Shaping a minibinder against a Clostridium endonuclease

This site on a Clostridium endonuclease poses a mixed chemical problem. A strand edge offers backbone hydrogen bonds, a neighbouring helix presents both greasy and charged side chains, and a long loop runs alongside. A binder must repay the cost of stripping water from whatever it covers.

The target sequence: MGKQRPKFNSFTKSAHTPEKTVNYETYIKELYVSNRLPMLEGYIKVEIMAFYKIPKSTSNKKRQQMLHNELRPDKKPDLDNIAKVICDSLNSIAYSDDKQIVSLSINKFYSEQPRVILKLNQI

The starting binder, of 93 residues: MVILEVKNGPLKMKLKLGENKTRDITIIPLPDYYMVYVLENVDGKEILERYEIKEKEEVKDLIKELAPGNPKEEKVLKEFEKMKKQTSSSLLQ

All structures and changes in binding here are computed, and none has been checked by measurement.

At the start, the binder's first strand pairs with target Val116, Leu118 and Leu120, its third lies against the helix bearing target Tyr27 and Leu31, and its fifth follows the loop. Each design mutates the incumbent, the best binder so far.

What does Q86F do to binding? Predicted binding is unaltered. Binder Gln86, in a loop, hydrogen-bonds to target Tyr27 and rests against Leu31. Phenylalanine keeps only the Leu31 contact, suggesting that the hydrogen bond is dispensable.

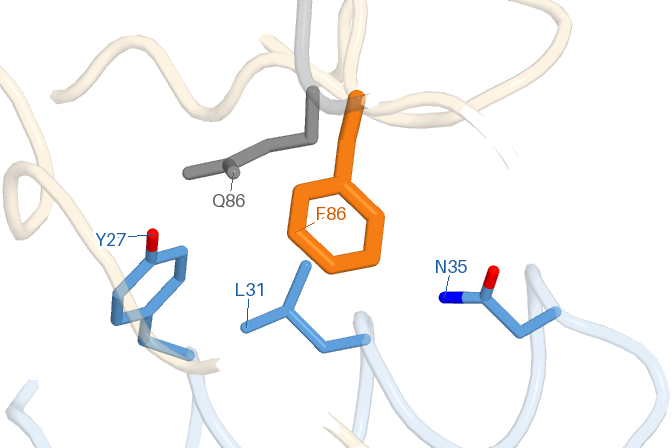
Q86F, with the old side chain gray, the new one orange, and target Tyr27, Leu31 and Asn35 blue. These views use one predicted model apiece and draw its polar contacts as dashes; the text follows the consensus of the predictions, so the two can differ.

Is V38Q+E46L worth synthesizing for tighter binding? Probably not; modelled binding looks unchanged. Both strand positions are peripheral. Binder Gln38 just reaches target Arg5, while position 46 trades glancing contacts with target Glu19 and Lys20 for others with Lys13 through Ala15.

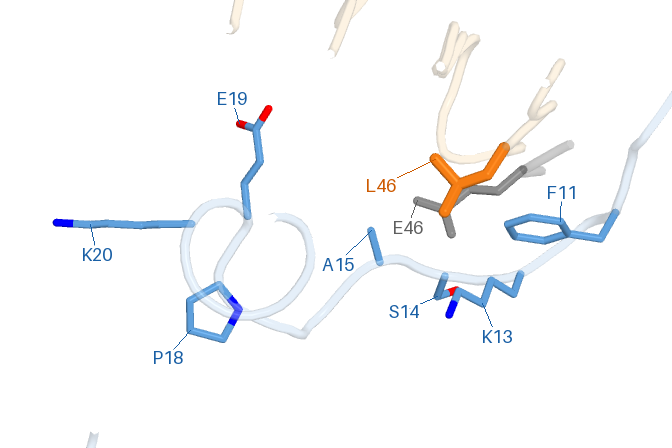
E46L beside target Lys13, Ser14, Ala15, Glu19 and Lys20.

Is V2A+K54Q stronger or weaker than the incumbent? Neither; it is predicted to bind equivalently. In the first strand, alanine loses target Pro38 and Leu40 but keeps Tyr32, Leu37 and the backbone bond to Leu120, which may suffice. Binder loop position 54 lets go of target Ser10.

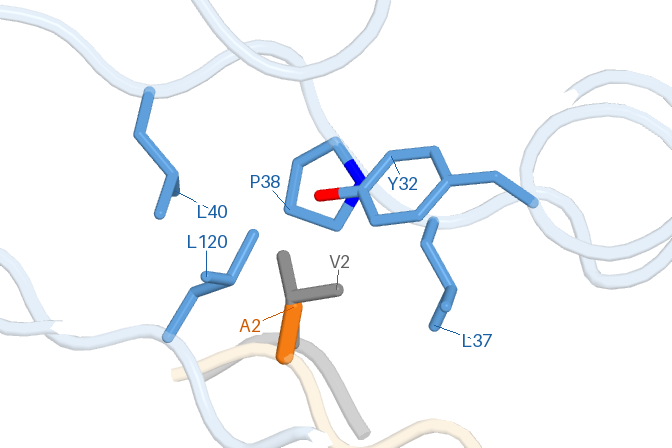
V2A among target Tyr32, Leu37, Pro38, Leu40 and Leu120.

How does E58Y affect binding? Computed binding stays level. On the binder's first helix, tyrosine preserves glutamate's contact with target Phe8 and gives up its hydrogen bond to Ser10.

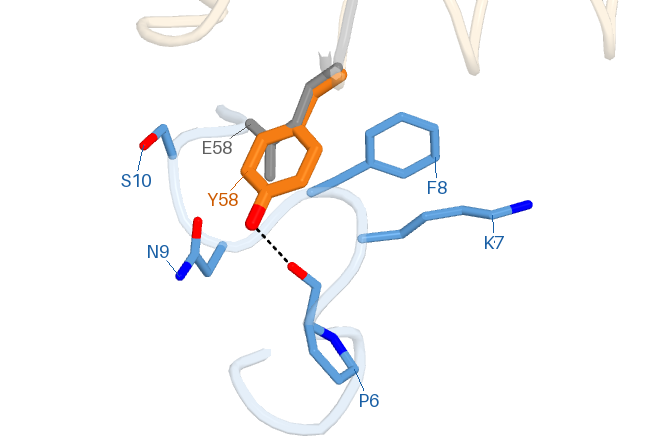
E58Y near target Phe8 and Ser10.

Would I47M be worth making? Probably not; no gain in affinity is predicted. Neither side chain at this fifth-strand position holds a lasting contact with the target.

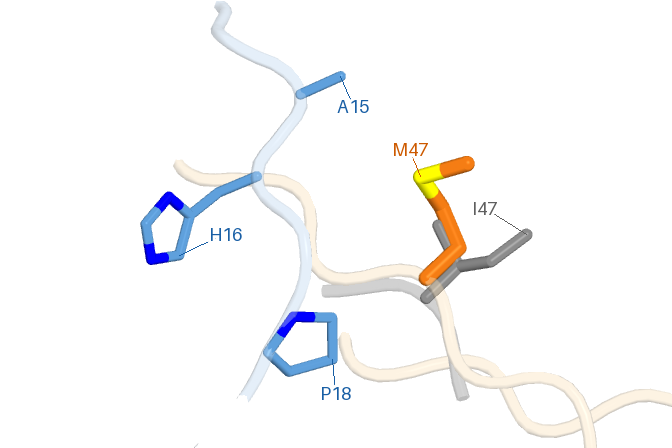
I47M with target Ala15, His16 and Pro18.

Does V6E give a stronger binder or a weaker one? Neither, by prediction. Glutamate keeps this first-strand position's backbone bond to target Val116 and its packing against Tyr27 and Leu31. It adds a hydrogen bond to target Tyr27 while binder Lys7 loses one, so the effects may cancel.

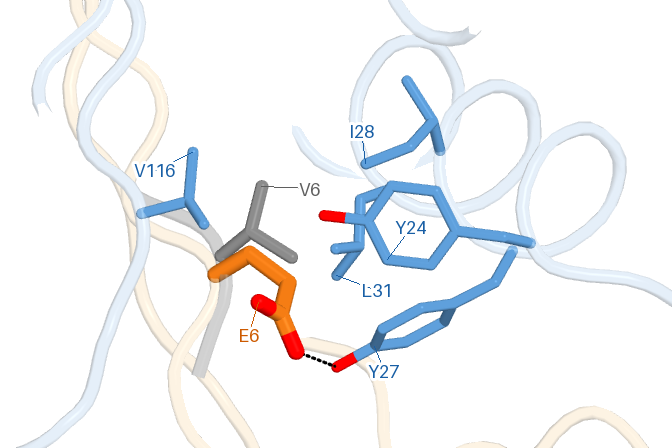
V6E beside target Tyr27, Leu31 and Val116.

What is the consequence of L4R? Predicted binding is greatly reduced. Binder Leu4 pairs its backbone with target Leu118 and nestles among Leu31, Tyr32, Leu37 and Leu118. The arginine design cannot be placed reliably, so its contacts are unknown; a likely cause is the cost of burying a charge in this greasy pocket. The starting design remains the incumbent.

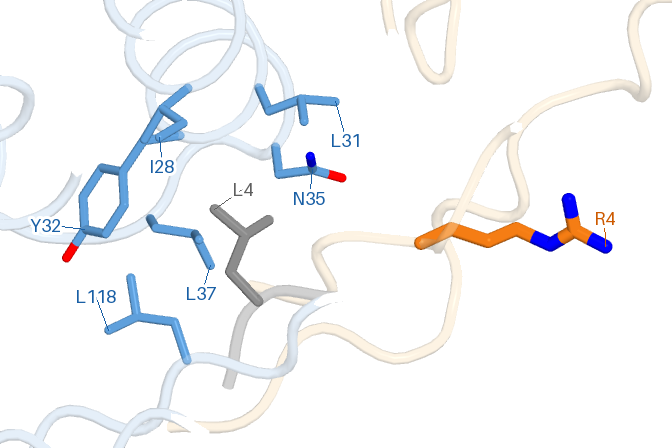
L4R laid onto the earlier design's pose, with target Leu31, Tyr32, Leu37 and Leu118.

Does P31I merit synthesis? Probably not; expected binding is unchanged. The binder's loop proline touches target Ser34 and Asn35, and isoleucine retains only Asn35. These polar neighbours presumably offer a greasy side chain little reward.

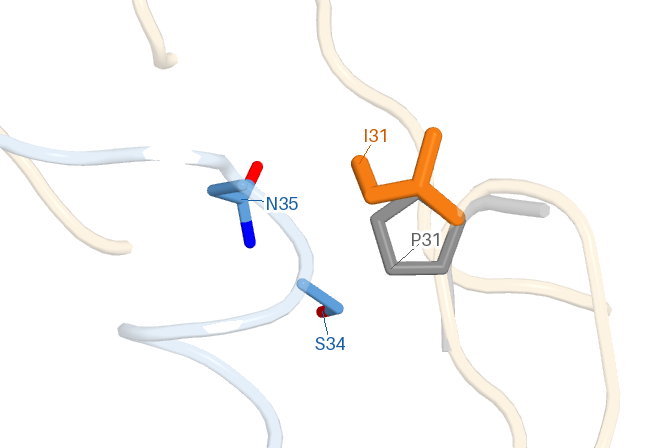
P31I next to target Ser34 and Asn35.

Which describes I3L+E58I, stronger or weaker? Neither; it is modelled as equivalent. Binder position 3 only grazes target Ile117 through Lys119 with either side chain. Binder Ile58 gives up target Phe8 and Ser10, again suggesting that this helix position contributes little.

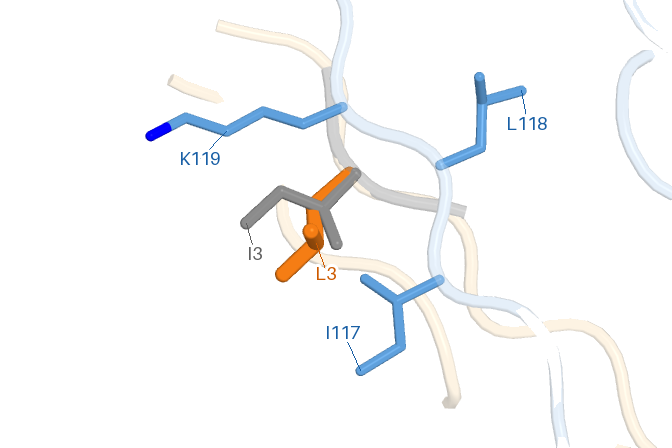
I3L alongside target Ile117, Leu118 and Lys119.

What follows from E55R? Predicted affinity holds steady. The binder's loop glutamate skims target Ser10, whereas arginine finds no stable partner. The pose shifts and binder Asp32 gains a salt bridge to target Arg36, without evident benefit.

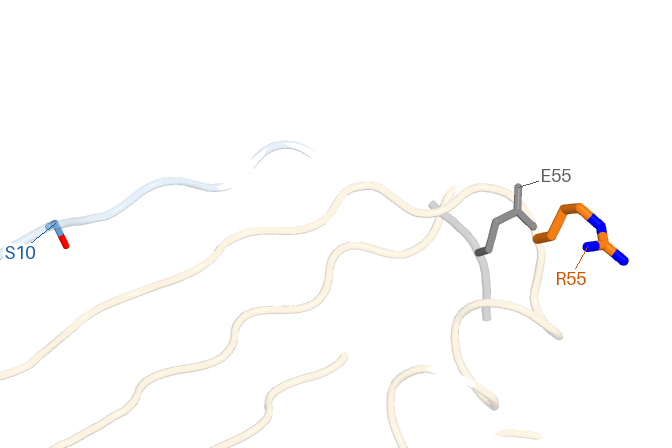
E55R with target Ser10.

Is I28F worth making for tighter binding? Yes, likely so; predicted binding improves. In the binder's third strand, isoleucine leans on target Tyr27, whereas phenylalanine spans Val22, Thr26, Tyr27 and Glu30. The broad ring plausibly shields more of the helix from water. Binder Pro29 also meets target Tyr27, and the backbone of binder Ser89 bonds to target Asn35. This design becomes the incumbent.

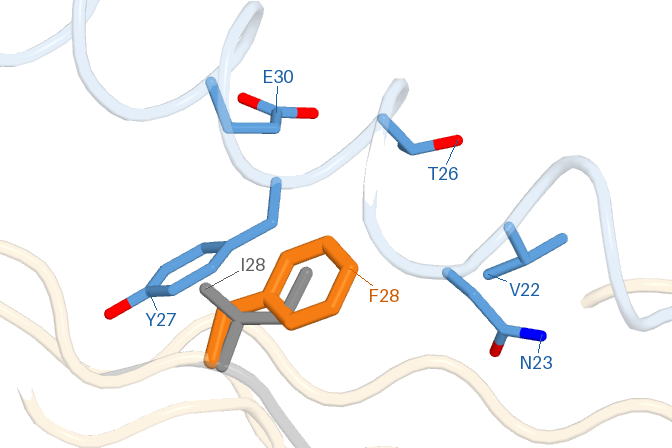
I28F against target Val22, Thr26, Tyr27 and Glu30.

Is E52T stronger or weaker than this incumbent? Neither; computed binding is equivalent. In the incumbent, fifth-strand Glu52 only brushes target Pro6 and Phe8. Threonine makes a backbone bond to target Thr12, as glutamate does in the starting design, so that bond does not require threonine.

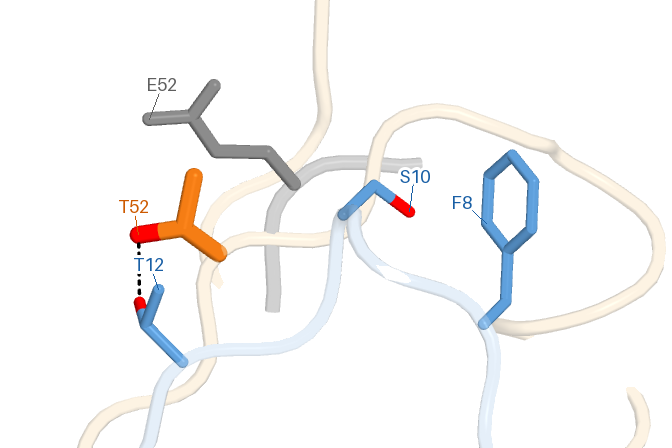
E52T near target Phe8, Ser10 and Thr12.

How does binding respond to I47S? It is predicted to be unaltered. Serine, like isoleucine, scarcely reaches target Phe11, consistent with the indifference to methionine here. Binder Ser89 loses its hold on target Asn35 at no apparent cost.

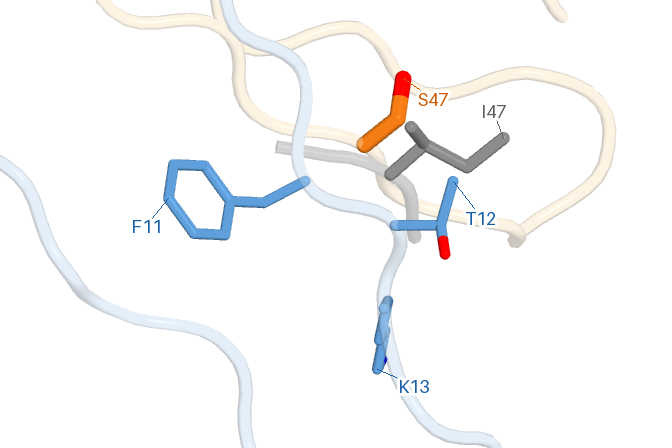
I47S with target Phe11, Thr12 and Lys13.

Would E5D+V6I repay synthesis? Likely yes; it is predicted to bind more tightly. In the first strand, the shorter Asp5 keeps the salt bridge to target Arg115 but no longer packs against it. Binder Ile6 retains target Leu31 and the backbone bond to Val116, while its packing moves from Tyr27 to Val116. The extra carbon may fit better between helix and strand, but neither mutation is tested alone, so neither can claim the credit. Both are carried forward.

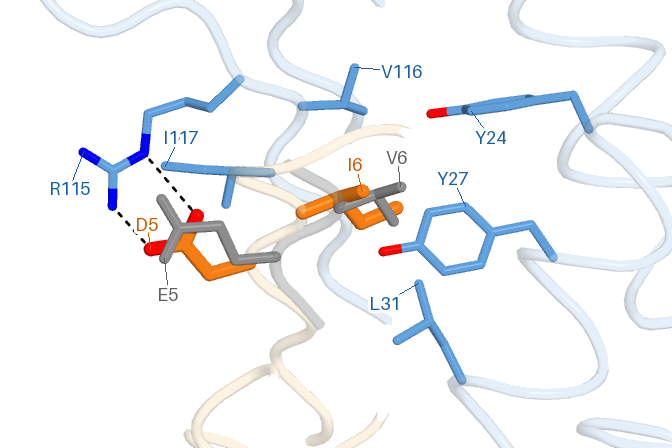
E5D+V6I among target Tyr27, Leu31, Arg115 and Val116.

Does D5L+S88I make a stronger binder or a weaker one? A weaker one, by prediction, so it is dropped. Binder Leu5 lies against target Arg115 but cannot form aspartate's salt bridge. Binder loop position 88 grazes target Asn35 before and after. The lost charge pair is the likelier cause, though it is not isolated.

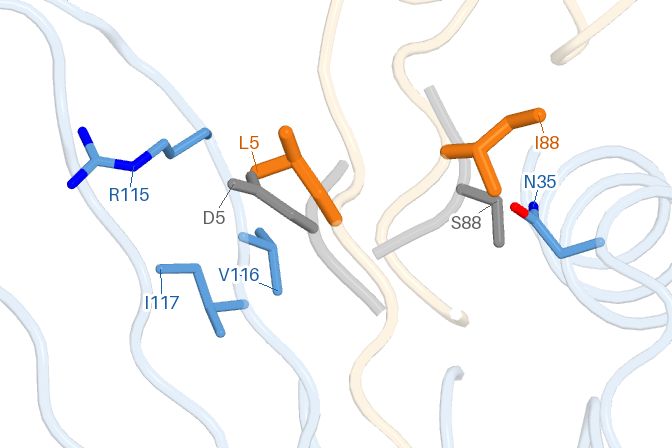
D5L+S88I with target Asn35, Arg115 and Ile117.

What effect does V38E+S88Q have? Modelled binding stays about the same. Binder position 38 still lacks a steady target partner, and position 88 remains at the fringe of target Asn35, so the new chemistry seems to have little to act on.

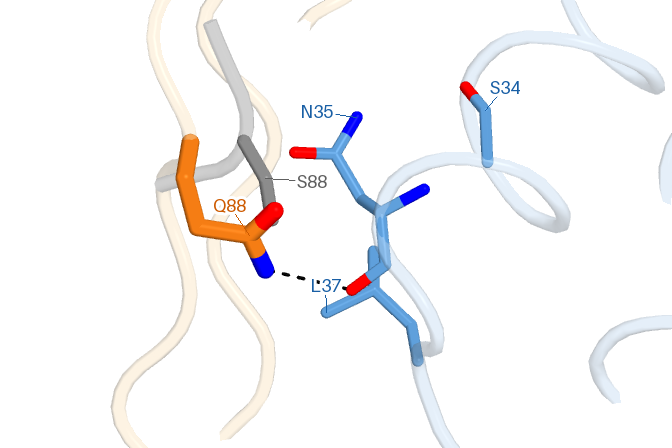
S88Q near target Ser34, Asn35 and Leu37.

Is K7G worth synthesizing? Yes, probably; computed binding is tighter. Binder Lys7, in the first strand, presses against target Arg115, bringing like charges together. Glycine removes that charge and makes a backbone hydrogen bond to target Val116. Binder Leu4 also regains contacts with target Tyr32 and Leu37 that lapsed with E5D+V6I, although binder Asn8 loses its bond to target Tyr27. Relief of repulsion and a more pliable backbone may both contribute. The mutation is kept.

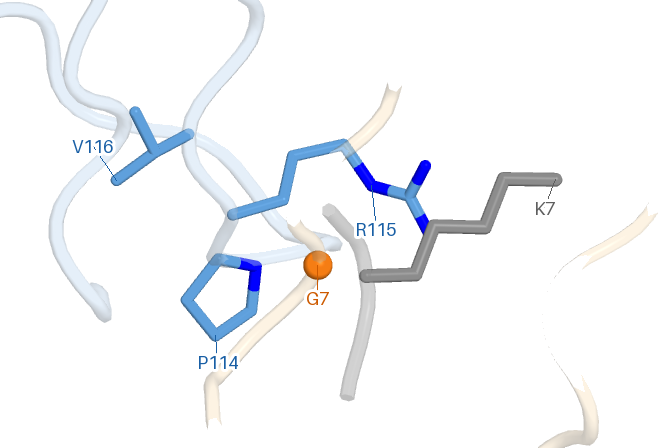
K7G beside target Pro114, Arg115 and Val116.

The best design overall carries E5D+V6I+K7G+I28F. It is predicted to bind far better than the start, and its interface is modelled with confidence.

Its sequence: MVILDIGNGPLKMKLKLGENKTRDITIFPLPDYYMVYVLENVDGKEILERYEIKEKEEVKDLIKELAPGNPKEEKVLKEFEKMKKQTSSSLLQ

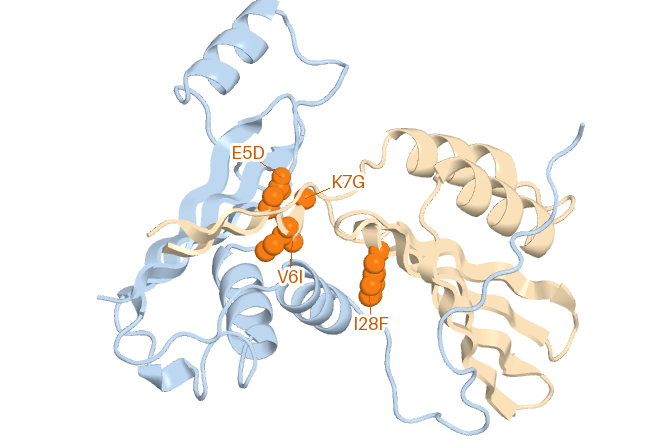
The whole final complex, with the target pale blue, the binder pale orange and the side chains changed by E5D+V6I+K7G+I28F as orange spheres.

For this target, the predictions favor a binder whose first strand pairs with target Val116, Leu118 and Leu120 and turns hydrophobic side chains toward the adjacent helix. Binder position 4 appears to be the anchor, suited to leucine and intolerant of arginine. Position 2 accepts valine or alanine. Isoleucine at position 6 reaches target Ile28, Leu31, Ile86 and Val116 in the final complex, although glutamate is tolerated there in the starting design.

Around target Arg115, the predictions favor an acidic residue at binder position 5 and glycine over lysine at position 7. Against the target helix, they favor a broad aromatic ring at binder position 28. The mutations tried at outlying binder positions such as 38, 47, 55 and 58 bring no predicted gain. The things to avoid are a charge in the pocket around binder Leu4, a positive side chain beside target Arg115 and, probably, the loss of the salt bridge to that arginine.